# A minibinder against a fungal SRPBCC family protein

The target is an SRPBCC family protein from Dothideomycetidae, and the sequence used here may be a single domain of it. Its binding site is largely hydrophobic, formed by strands, a helical stretch and neighboring loops. The binder has 65 residues in three helices. None of these binders has been made or assayed, so every structure and binding effect is a prediction.

Target sequence: MVHIHTQTEIAASPEKVREIFLDFAKLSEWHKTVFKEIHYAPGKTSPDVGDKLKVIGEGMTFEPIVVENSAQKFAWIGSLPYIFTGVHAYHFRHSQENPGNTTFVQEENFSGLLSFLMWTSMGSRTKAGFEKINADLKARAESS

Starting binder: FIMAYLSQVKTPEQKAEARGLKAFLQKQKARKLKKAKKAGSKAREKTPRKRFNMLIRAVDYAIAQ

The predicted pose of the binder on its target:
């Protein structure tokens, strides 16, 4: 079991940050690298618990299932059978350092074939990808 | 996590790292296919082959950028 954790301070309310992140139809307006598109389940316009999403990146697509969606947390479970399983969580926490603002936390717990490689050269690259999402979300939330 | 990793493969050093990941995936693909073949299930061979091939292609795409 491997755990990755990042966080950033965003000068916007948790409700605003969460609304921006979960409005997948507008994802490409602020983030274009880790994810190209995220699609809600067929016929849906929101990512509810139990929904299977379609997440499209450069050269691959996967279909995680939403396991949590609350005011301060969105999480999904994704897997590639025979390779890995992981739970990725996005937290929209009230900032203790900057009242009214958000401490945005990304974390993932995963296991499987690649898990031990993440604490080699590969791990810092993965964390940099999470940080790109953090920076892009911050920029979008603070400019709107 | 895999999409996050692949999005950051840019420099020659990072591409060399990704080539190592590809080699590892190819070895694991071979091991899983050998295990499935020993169990006598062609359906079990097709599914792991598809999953590993998808990921290997994604790694190749990242290296090519």
């Amino acid at each position: 079991m491997v755990h990755i954790h990042t966080q950033t301070e965003i000068a916007a309310s948790p409700e605003k940050v969460r609304e921006i992140f979960l409005d997948f139809a507008k994802l490409s307006e602020w983030h274009k690298t880790v994810f190209k598109e995220i699609h809600y389940a067929p016929g849906k316009t929101s990512p509810d618990v139990g929904d299977k999403l379609k997440v499209i990146g450069e050269g691959m697509t996967f279909e995680p299932i939403v396991v949590e969606n609350s005011a301060q947390k969105f999480a999904w479970i994704g897997s590639l059978p025979y390779i890995f399983t992981g739970v990725h969580a996005y937290h929209f926490r009230h900032s203790q350092e900057n009242p009214g603002n958000t401490t945005f936390v990304q974390e993932e717990n995963f296991s499987g074939l690649l898990s031990f490689l993440m604490w080699t050269s590969m791990g810092s690259r993965t964390k940099a990808g999470f940080e790109k999402i953090n920076a892009d979300l911050k920029a979008r939330a603070e400019s709107s | 996590f895999i999409m996050a990793y692949l999005s950051q493969v840019k420099t020659p050093e990072q591409k060399a790292e990704a080539r190592g990941l590809k080699a590892f995936l190819q070895k694991q693909k071979a091991r899983k296919l050998k295990k499935a073949k020993k169990a006598g299930s062609k359906a079990r061979e097709k599914t792991p082959r598809k999953r590993f091939n998808m990921l290997i292609r994604a790694v190749d795409y990242a290296i090519a950028q």

All mutations are in the binder. Each mutant is built on and compared with the parent, the best design up to that point.

## The loop around target Pro81 and Tyr82

Lys32His in helix 2 comes with Pro48Ile in helix 3. Lys32 only grazes target Tyr82, while Pro48 rests against it. The pair's predicted effect is a probable improvement, and this mutant becomes the parent. Both new side chains contact Tyr82. Histidine offers a flat face to the ring and isoleucine may suit a helix better than proline, but their contributions cannot be separated.

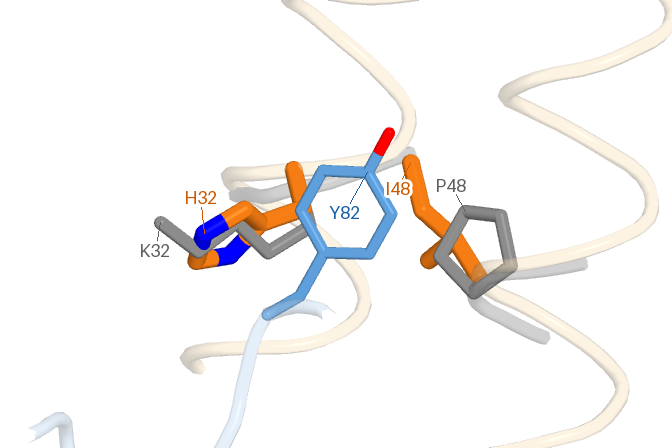
Lys32His and Pro48Ile at target Tyr82, with old side chains in gray, new ones in orange and target residues in blue. Here and below, any dashes link polar atoms that lie close in one sampled model; the discussion ignores those that don't recur across predictions.

Arg51Ser shortens a helix 3 side chain that lies against target Pro81. The mutant is predicted to engage the target more tightly than the parent does, and replaces it. Ser51 hydrogen-bonds to the Pro81 backbone, and binder Thr47 now reaches Pro81 too. A small hydroxyl side chain probably lets the helix settle against this loop.

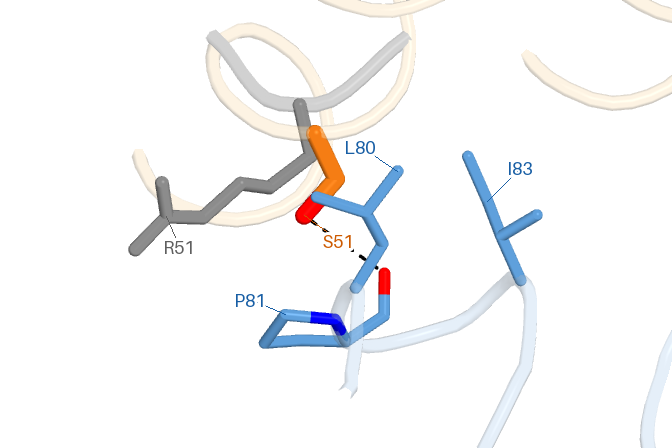
Arg51Ser beside target Leu80, Pro81 and Ile83.

## The binder's N-terminus and the flanks of the site

Phe1Leu changes a residue that touches target Phe84, Glu108, Phe110, Leu114 and Thr126, with a backbone hydrogen bond to Glu108. In the prediction it performs like the parent, which stays. Leucine keeps only the Glu108 and Phe110 contacts, including the hydrogen bond, so the ring's wider reach seems dispensable.

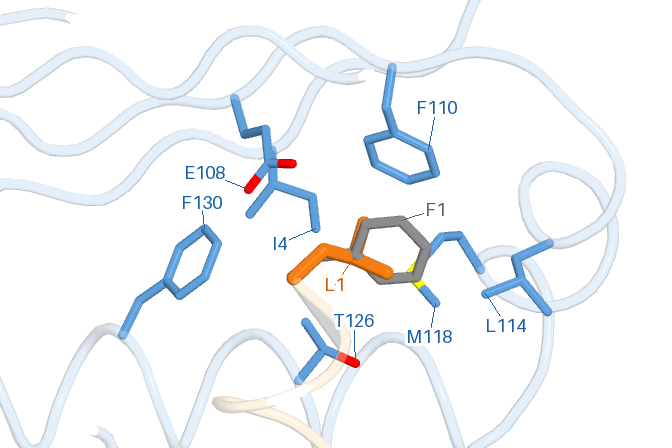
Phe1Leu near target Glu108, Phe110, Leu114 and Thr126.

Gln14Asp in helix 2 is paired with Ile48Tyr. Gln14 touches target Arg125, and Ile48 touches target Tyr82. Predicted affinity is compromised, and neither is kept. Asp14 forms a salt bridge with Arg125 and Tyr48 extends to target Ile83, but binder His32 loses Tyr82. The larger ring may disturb the arrangement around that loop, though this mutant alone cannot assign the loss.

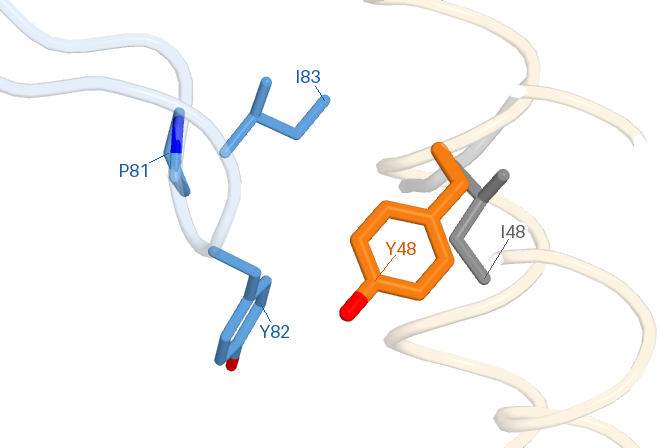
Ile48Tyr beside target Pro81, Tyr82 and Ile83.

## Helix 1 and target Arg125

Met3Leu comes with Lys35Glu. Met3 in helix 1 reaches target Phe35, Val55, Gly57, Met60, Thr61 and Phe62, whereas binder Lys35 in helix 2 makes no lasting contact. According to the structural model, the pair leaves binding about the same, so the parent stays. Leu3 retains only Phe35, Gly57 and Met60, which may be enough, and Glu35 also stays clear of the target.

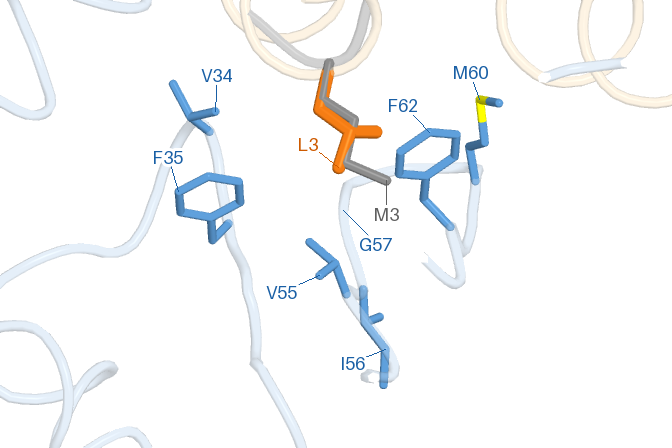
Met3Leu among target Phe35, Val55, Gly57, Met60 and Phe62.

Ala4Tyr and Ser51Tyr enlarge two small residues. Ala4 sits against target Thr126, Gly129 and Phe130, and Ser51 bonds to the target's Pro81 backbone. The computed result is a probable impairment, and both are dropped. Tyr4 hydrogen-bonds to target His88, Tyr90 and Gln106, while Tyr51 touches Leu80 and Pro81 without serine's bond. Either ring might crowd the interface, and the added contacts evidently do not compensate.

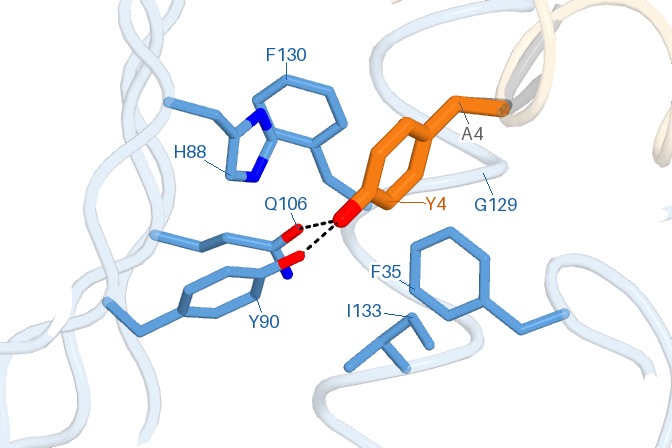
Ala4Tyr among target Phe35, His88, Tyr90, Gln106 and Phe130.

Gln14Asp now appears alone, replacing the glutamine beside target Arg125. The mutant is expected to bind about as tightly as the parent, which is retained. The salt bridge forms again but adds little, perhaps because binder Glu17 already pairs with that arginine. This points to Ile48Tyr as the likely cause of the earlier loss.

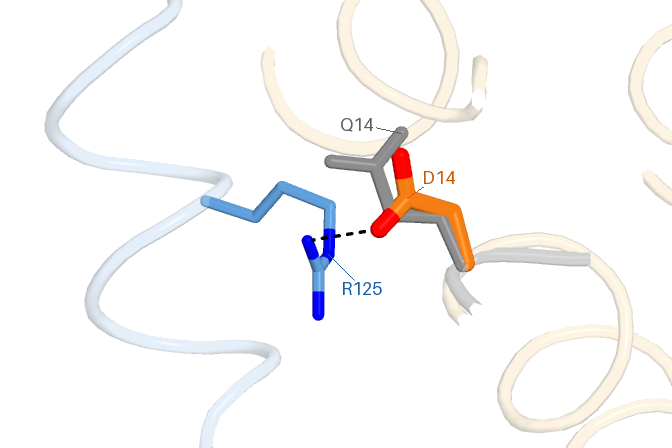
Gln14Asp next to target Arg125.

Gln8Met alters a helix 1 residue lying along target Arg125, Ala128 and Gly129. Its modelled performance matches the parent's, and it is not adopted. Methionine keeps those contacts and adds target Lys132, while binder Ala4 loses Thr126. Extra hydrophobicity seems to offer little beside these charged residues.

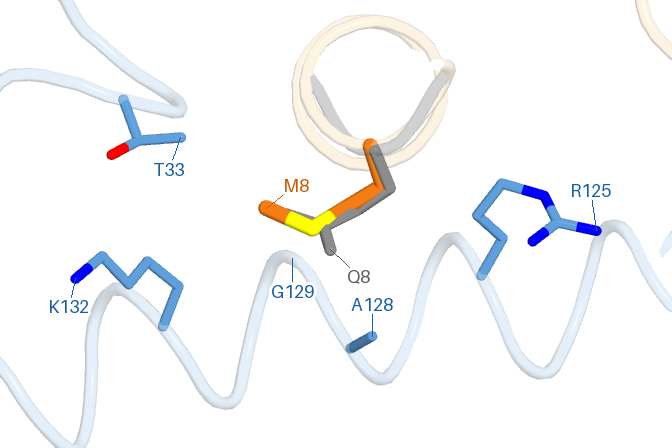
Gln8Met along target Arg125, Ala128, Gly129 and Lys132.

## Helix 3 and neighboring contacts

Tyr61Leu and Gln65His change the binder's C-terminal end. Tyr61 contacts target Glu58 and Gly59, and Gln65 just brushes Glu58. Predicted affinity is essentially unaltered, leaving the parent in place. Leu61 keeps only Glu58, to which His65 now hydrogen-bonds. The changes may offset each other, or this edge may contribute little.

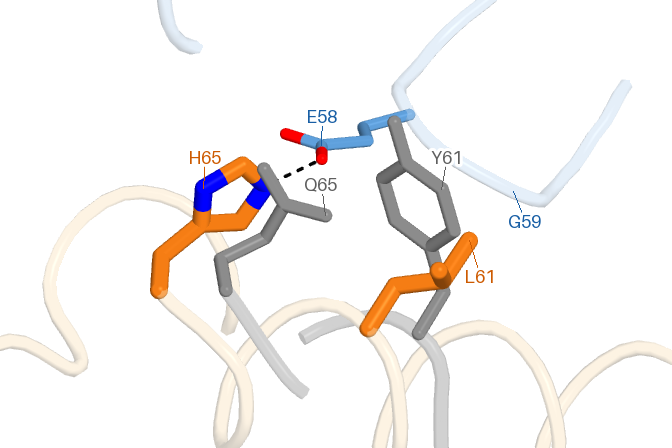
Tyr61Leu and Gln65His at target Glu58 and Gly59.

Ser7Asp in helix 1 accompanies Ser51Met. Ser7 touches target Val34, and Ser51 bonds to the target's Pro81 backbone. The model predicts that the pair decreases binding, so it is discarded. Asp7 contacts target Thr33 and Val34. Met51 touches Leu80 and Pro81 but lacks the hydrogen bond, and binder Thr47 loses Pro81. Losing serine at 51 is a plausible cause, although a charge beside Val34 could also be costly.

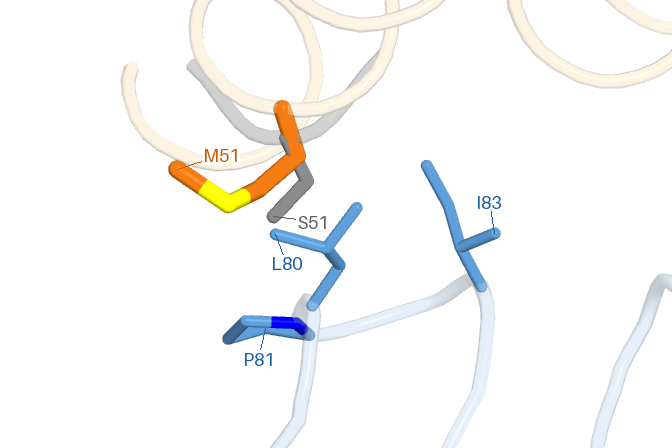
Ser51Met beside target Leu80, Pro81 and Ile83.

Gln14Asp returns with Met54Lys. Gln14 lies against target Arg125, while Met54 in helix 3 only skims target Thr61 and Leu80. The prediction is a probable improvement, and both mutations pass into the new parent. Asp14 makes its salt bridge, and Lys54 lies along target Met60 and hydrogen-bonds to the Thr61 backbone. Since Gln14Asp alone was neutral, Lys54 probably supplies the gain, with a hydrocarbon stem for packing and an amine for the backbone.

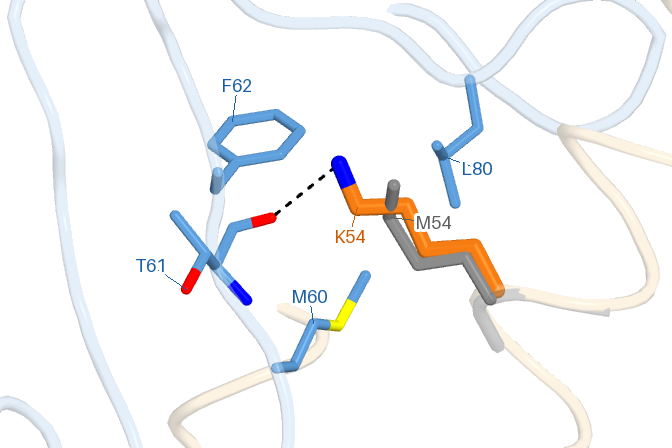
Met54Lys near target Met60, Thr61, Phe62 and Leu80.

Phe52Met replaces a helix 3 ring that contacts target Ile83 and Leu113. The mutant is predicted to engage the target less tightly than the parent does, and is set aside. Methionine touches the same residues, but binder Phe1 and Ile2 lose target Phe84. The rigid ring may help hold the surrounding hydrophobic residues in position.

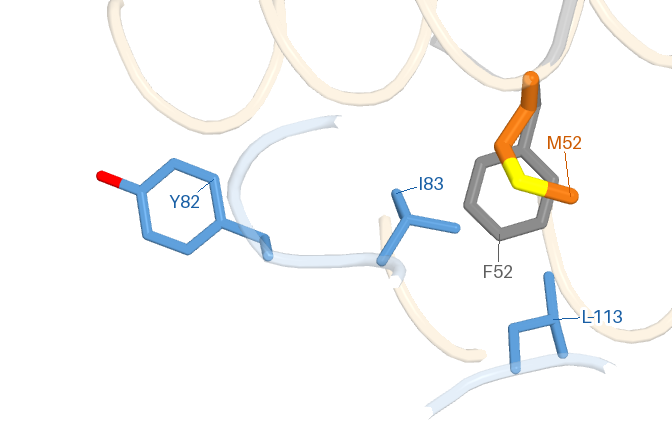
Phe52Met near target Tyr82, Ile83 and Leu113.

Ala58Thr enlarges a helix 3 residue resting on target Met60. It underperforms the parent in the model and is not kept. Threonine retains Met60 and adds a hydrogen bond to the target's Gly59 backbone, so the contacts do not explain the loss. Its branched side chain may suit the helix less well than alanine.

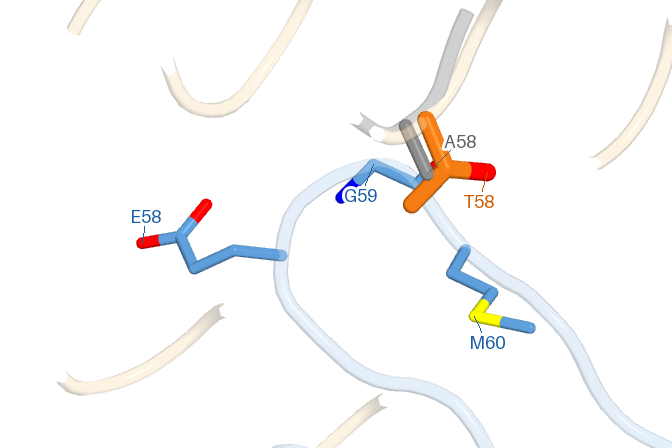
Ala58Thr beside target Glu58, Gly59 and Met60.

Ser51Arg restores the original residue where serine touches target Pro81 and bonds to its backbone. Computed affinity is compromised, so serine stays. Arginine still touches Pro81, but the hydrogen bond and binder Thr47's contact with Pro81 disappear. This isolated reversal supports a preference for a small hydrogen-bond donor, consistent with the tyrosine and methionine mutants.

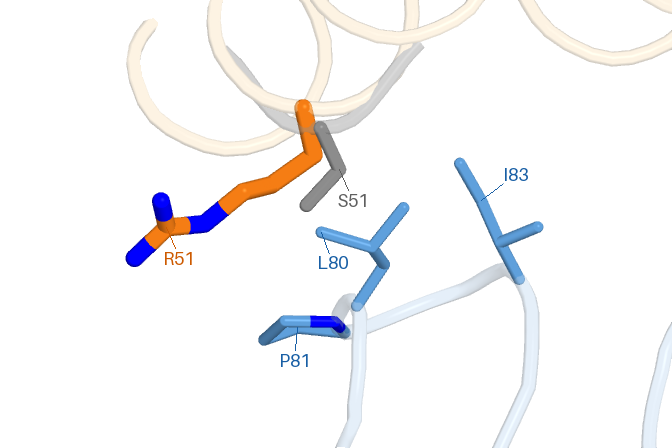
Ser51Arg beside target Leu80, Pro81 and Ile83.

## Helix 2 and the surface around target Met60

Asp14Gln is combined with Phe24Tyr in helix 2. Asp14 forms the salt bridge with target Arg125, and Phe24 contacts target Leu113 and Phe116. According to the structural model, binding is largely unaffected, and the parent stands. Gln14 touches Arg125 without the bridge, again suggesting that it is optional. Tyr24 keeps the same partners as phenylalanine.

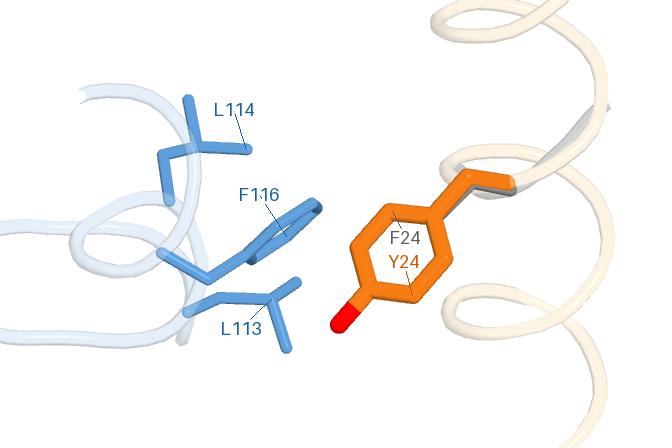
Phe24Tyr against target Leu113, Leu114 and Phe116.

Lys54Trp and Ala58Gly change two residues that touch target Met60, with Lys54 also bonding to the Thr61 backbone. The modelled effect is a probable impairment, and neither is carried forward. Trp54 keeps a bond to Thr61 and spreads over target Met60, Phe62 and Leu80, while Gly58 makes only faint contact. Binder Ser51 loses its packing against Pro81. Tryptophan may displace the helix, or glycine may loosen it.

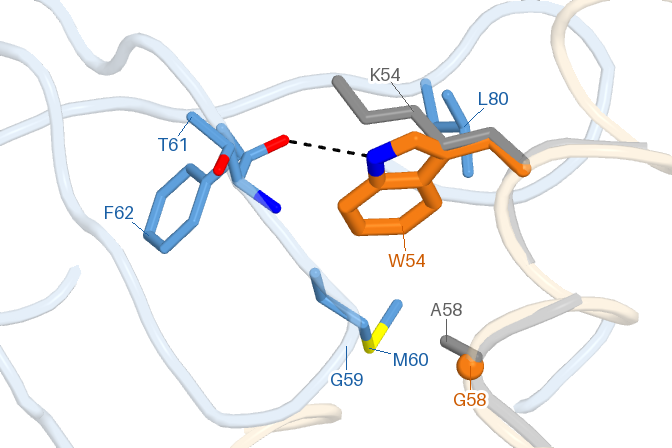
Lys54Trp and Ala58Gly near target Gly59, Met60, Thr61, Phe62 and Leu80.

## The target's strands and the Tyr82 loop

Met3Leu is paired with Thr47Glu in helix 3. Met3 spans target Phe35 and the strand residues around Met60, and Thr47 touches target Pro81 and Tyr82. The mutant is expected to bind about as tightly as the parent, which remains. Leu3 again has a smaller footprint, while Glu47 keeps threonine's partners and hydrogen-bonds to Tyr82. Any benefit from that bond is too small to show in this pair.

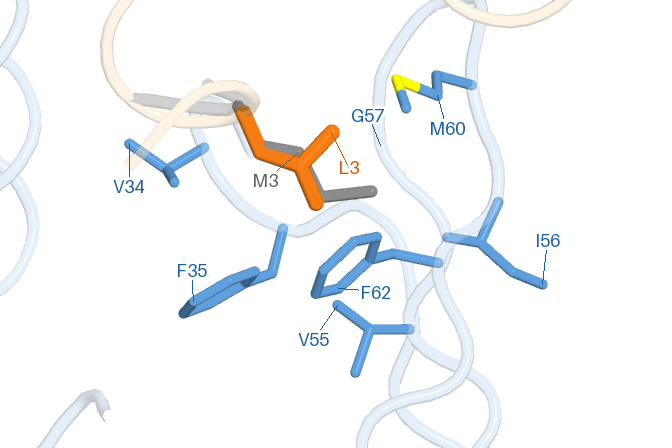
Met3Leu among target Phe35, Val55, Gly57, Met60 and Phe62.

Arg44Met changes a helix 3 residue at the fringe of target Tyr82. It is predicted to perform like the parent and is not retained. Methionine's contact is equally marginal, which probably explains why removing the charge matters little.

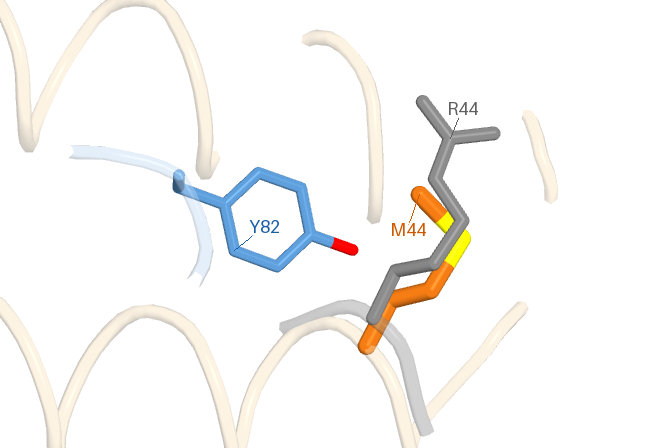
Arg44Met near target Tyr82.

Met3Leu comes with Asp14His, changing the methionine against the target's strands and the aspartate paired with target Arg125. Predicted affinity is about unaltered, and the parent stays. Leu3 touches target Phe35, Gly57 and Met60, and His14 exchanges the salt bridge for a hydrogen bond to Arg125. Both positions appear tolerant of these alternatives.

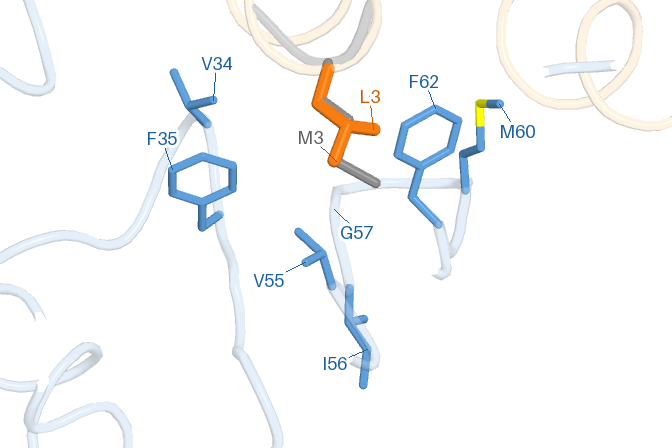
Met3Leu near target Phe35, Gly57 and Met60.

## What the target wants

The best design carries Gln14Asp, Lys32His, Pro48Ile, Arg51Ser and Met54Lys. It is predicted to bind far better than the starting binder, with a confidently modelled interface.

Final binder: FIMAYLSQVKTPEDKAEARGLKAFLQKQKARHLKKAKKAGSKAREKTIRKSFNKLIRAVDYAIAQ

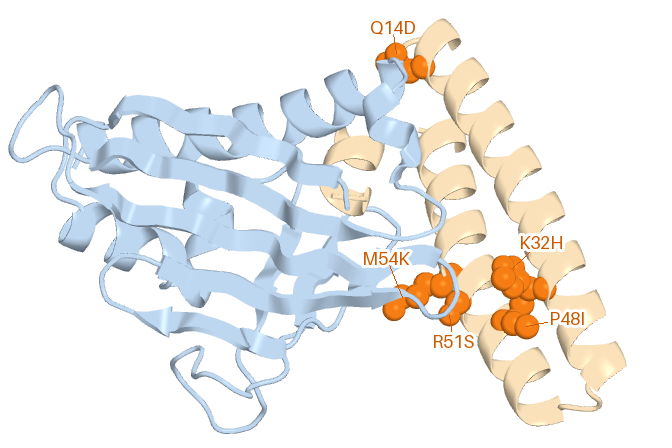
The final complex, with the target in pale blue, the binder in pale orange and side chains that differ from the start as orange spheres.

The predictions favor a hydrophobic center with well-placed hydrogen bonds to the target's backbone. Binder residues 1 to 5 cover target Phe35, Met60, Phe84, Phe110 and the helix around Thr126, with leucine tolerated at 1 and 3. Binder position 24 accepts phenylalanine or tyrosine against target Leu113 and Phe116. Binder Glu17 pairs with target Arg125 but is never varied, while nearby position 14 accepts glutamine, aspartate or histidine.

The clearest predicted preferences lie on binder helix 3: serine at 51 for the target's Pro81 backbone, phenylalanine at 52 against Ile83 and Leu113, lysine at 54 for Met60 and the Thr61 backbone, and alanine at 58 against Met60. Binder His32 and Ile48 are favored together at target Tyr82.

The predictions argue against long or bulky residues at binder position 51, methionine at 52, threonine at 58 and probably tyrosine at 48. Tyr4, Asp7, Trp54 and Gly58 appear only in losing pairs, so they call for caution without being individually ruled out. Across these mutants, extra contacts or hydrogen bonds alone do not reliably improve predicted binding.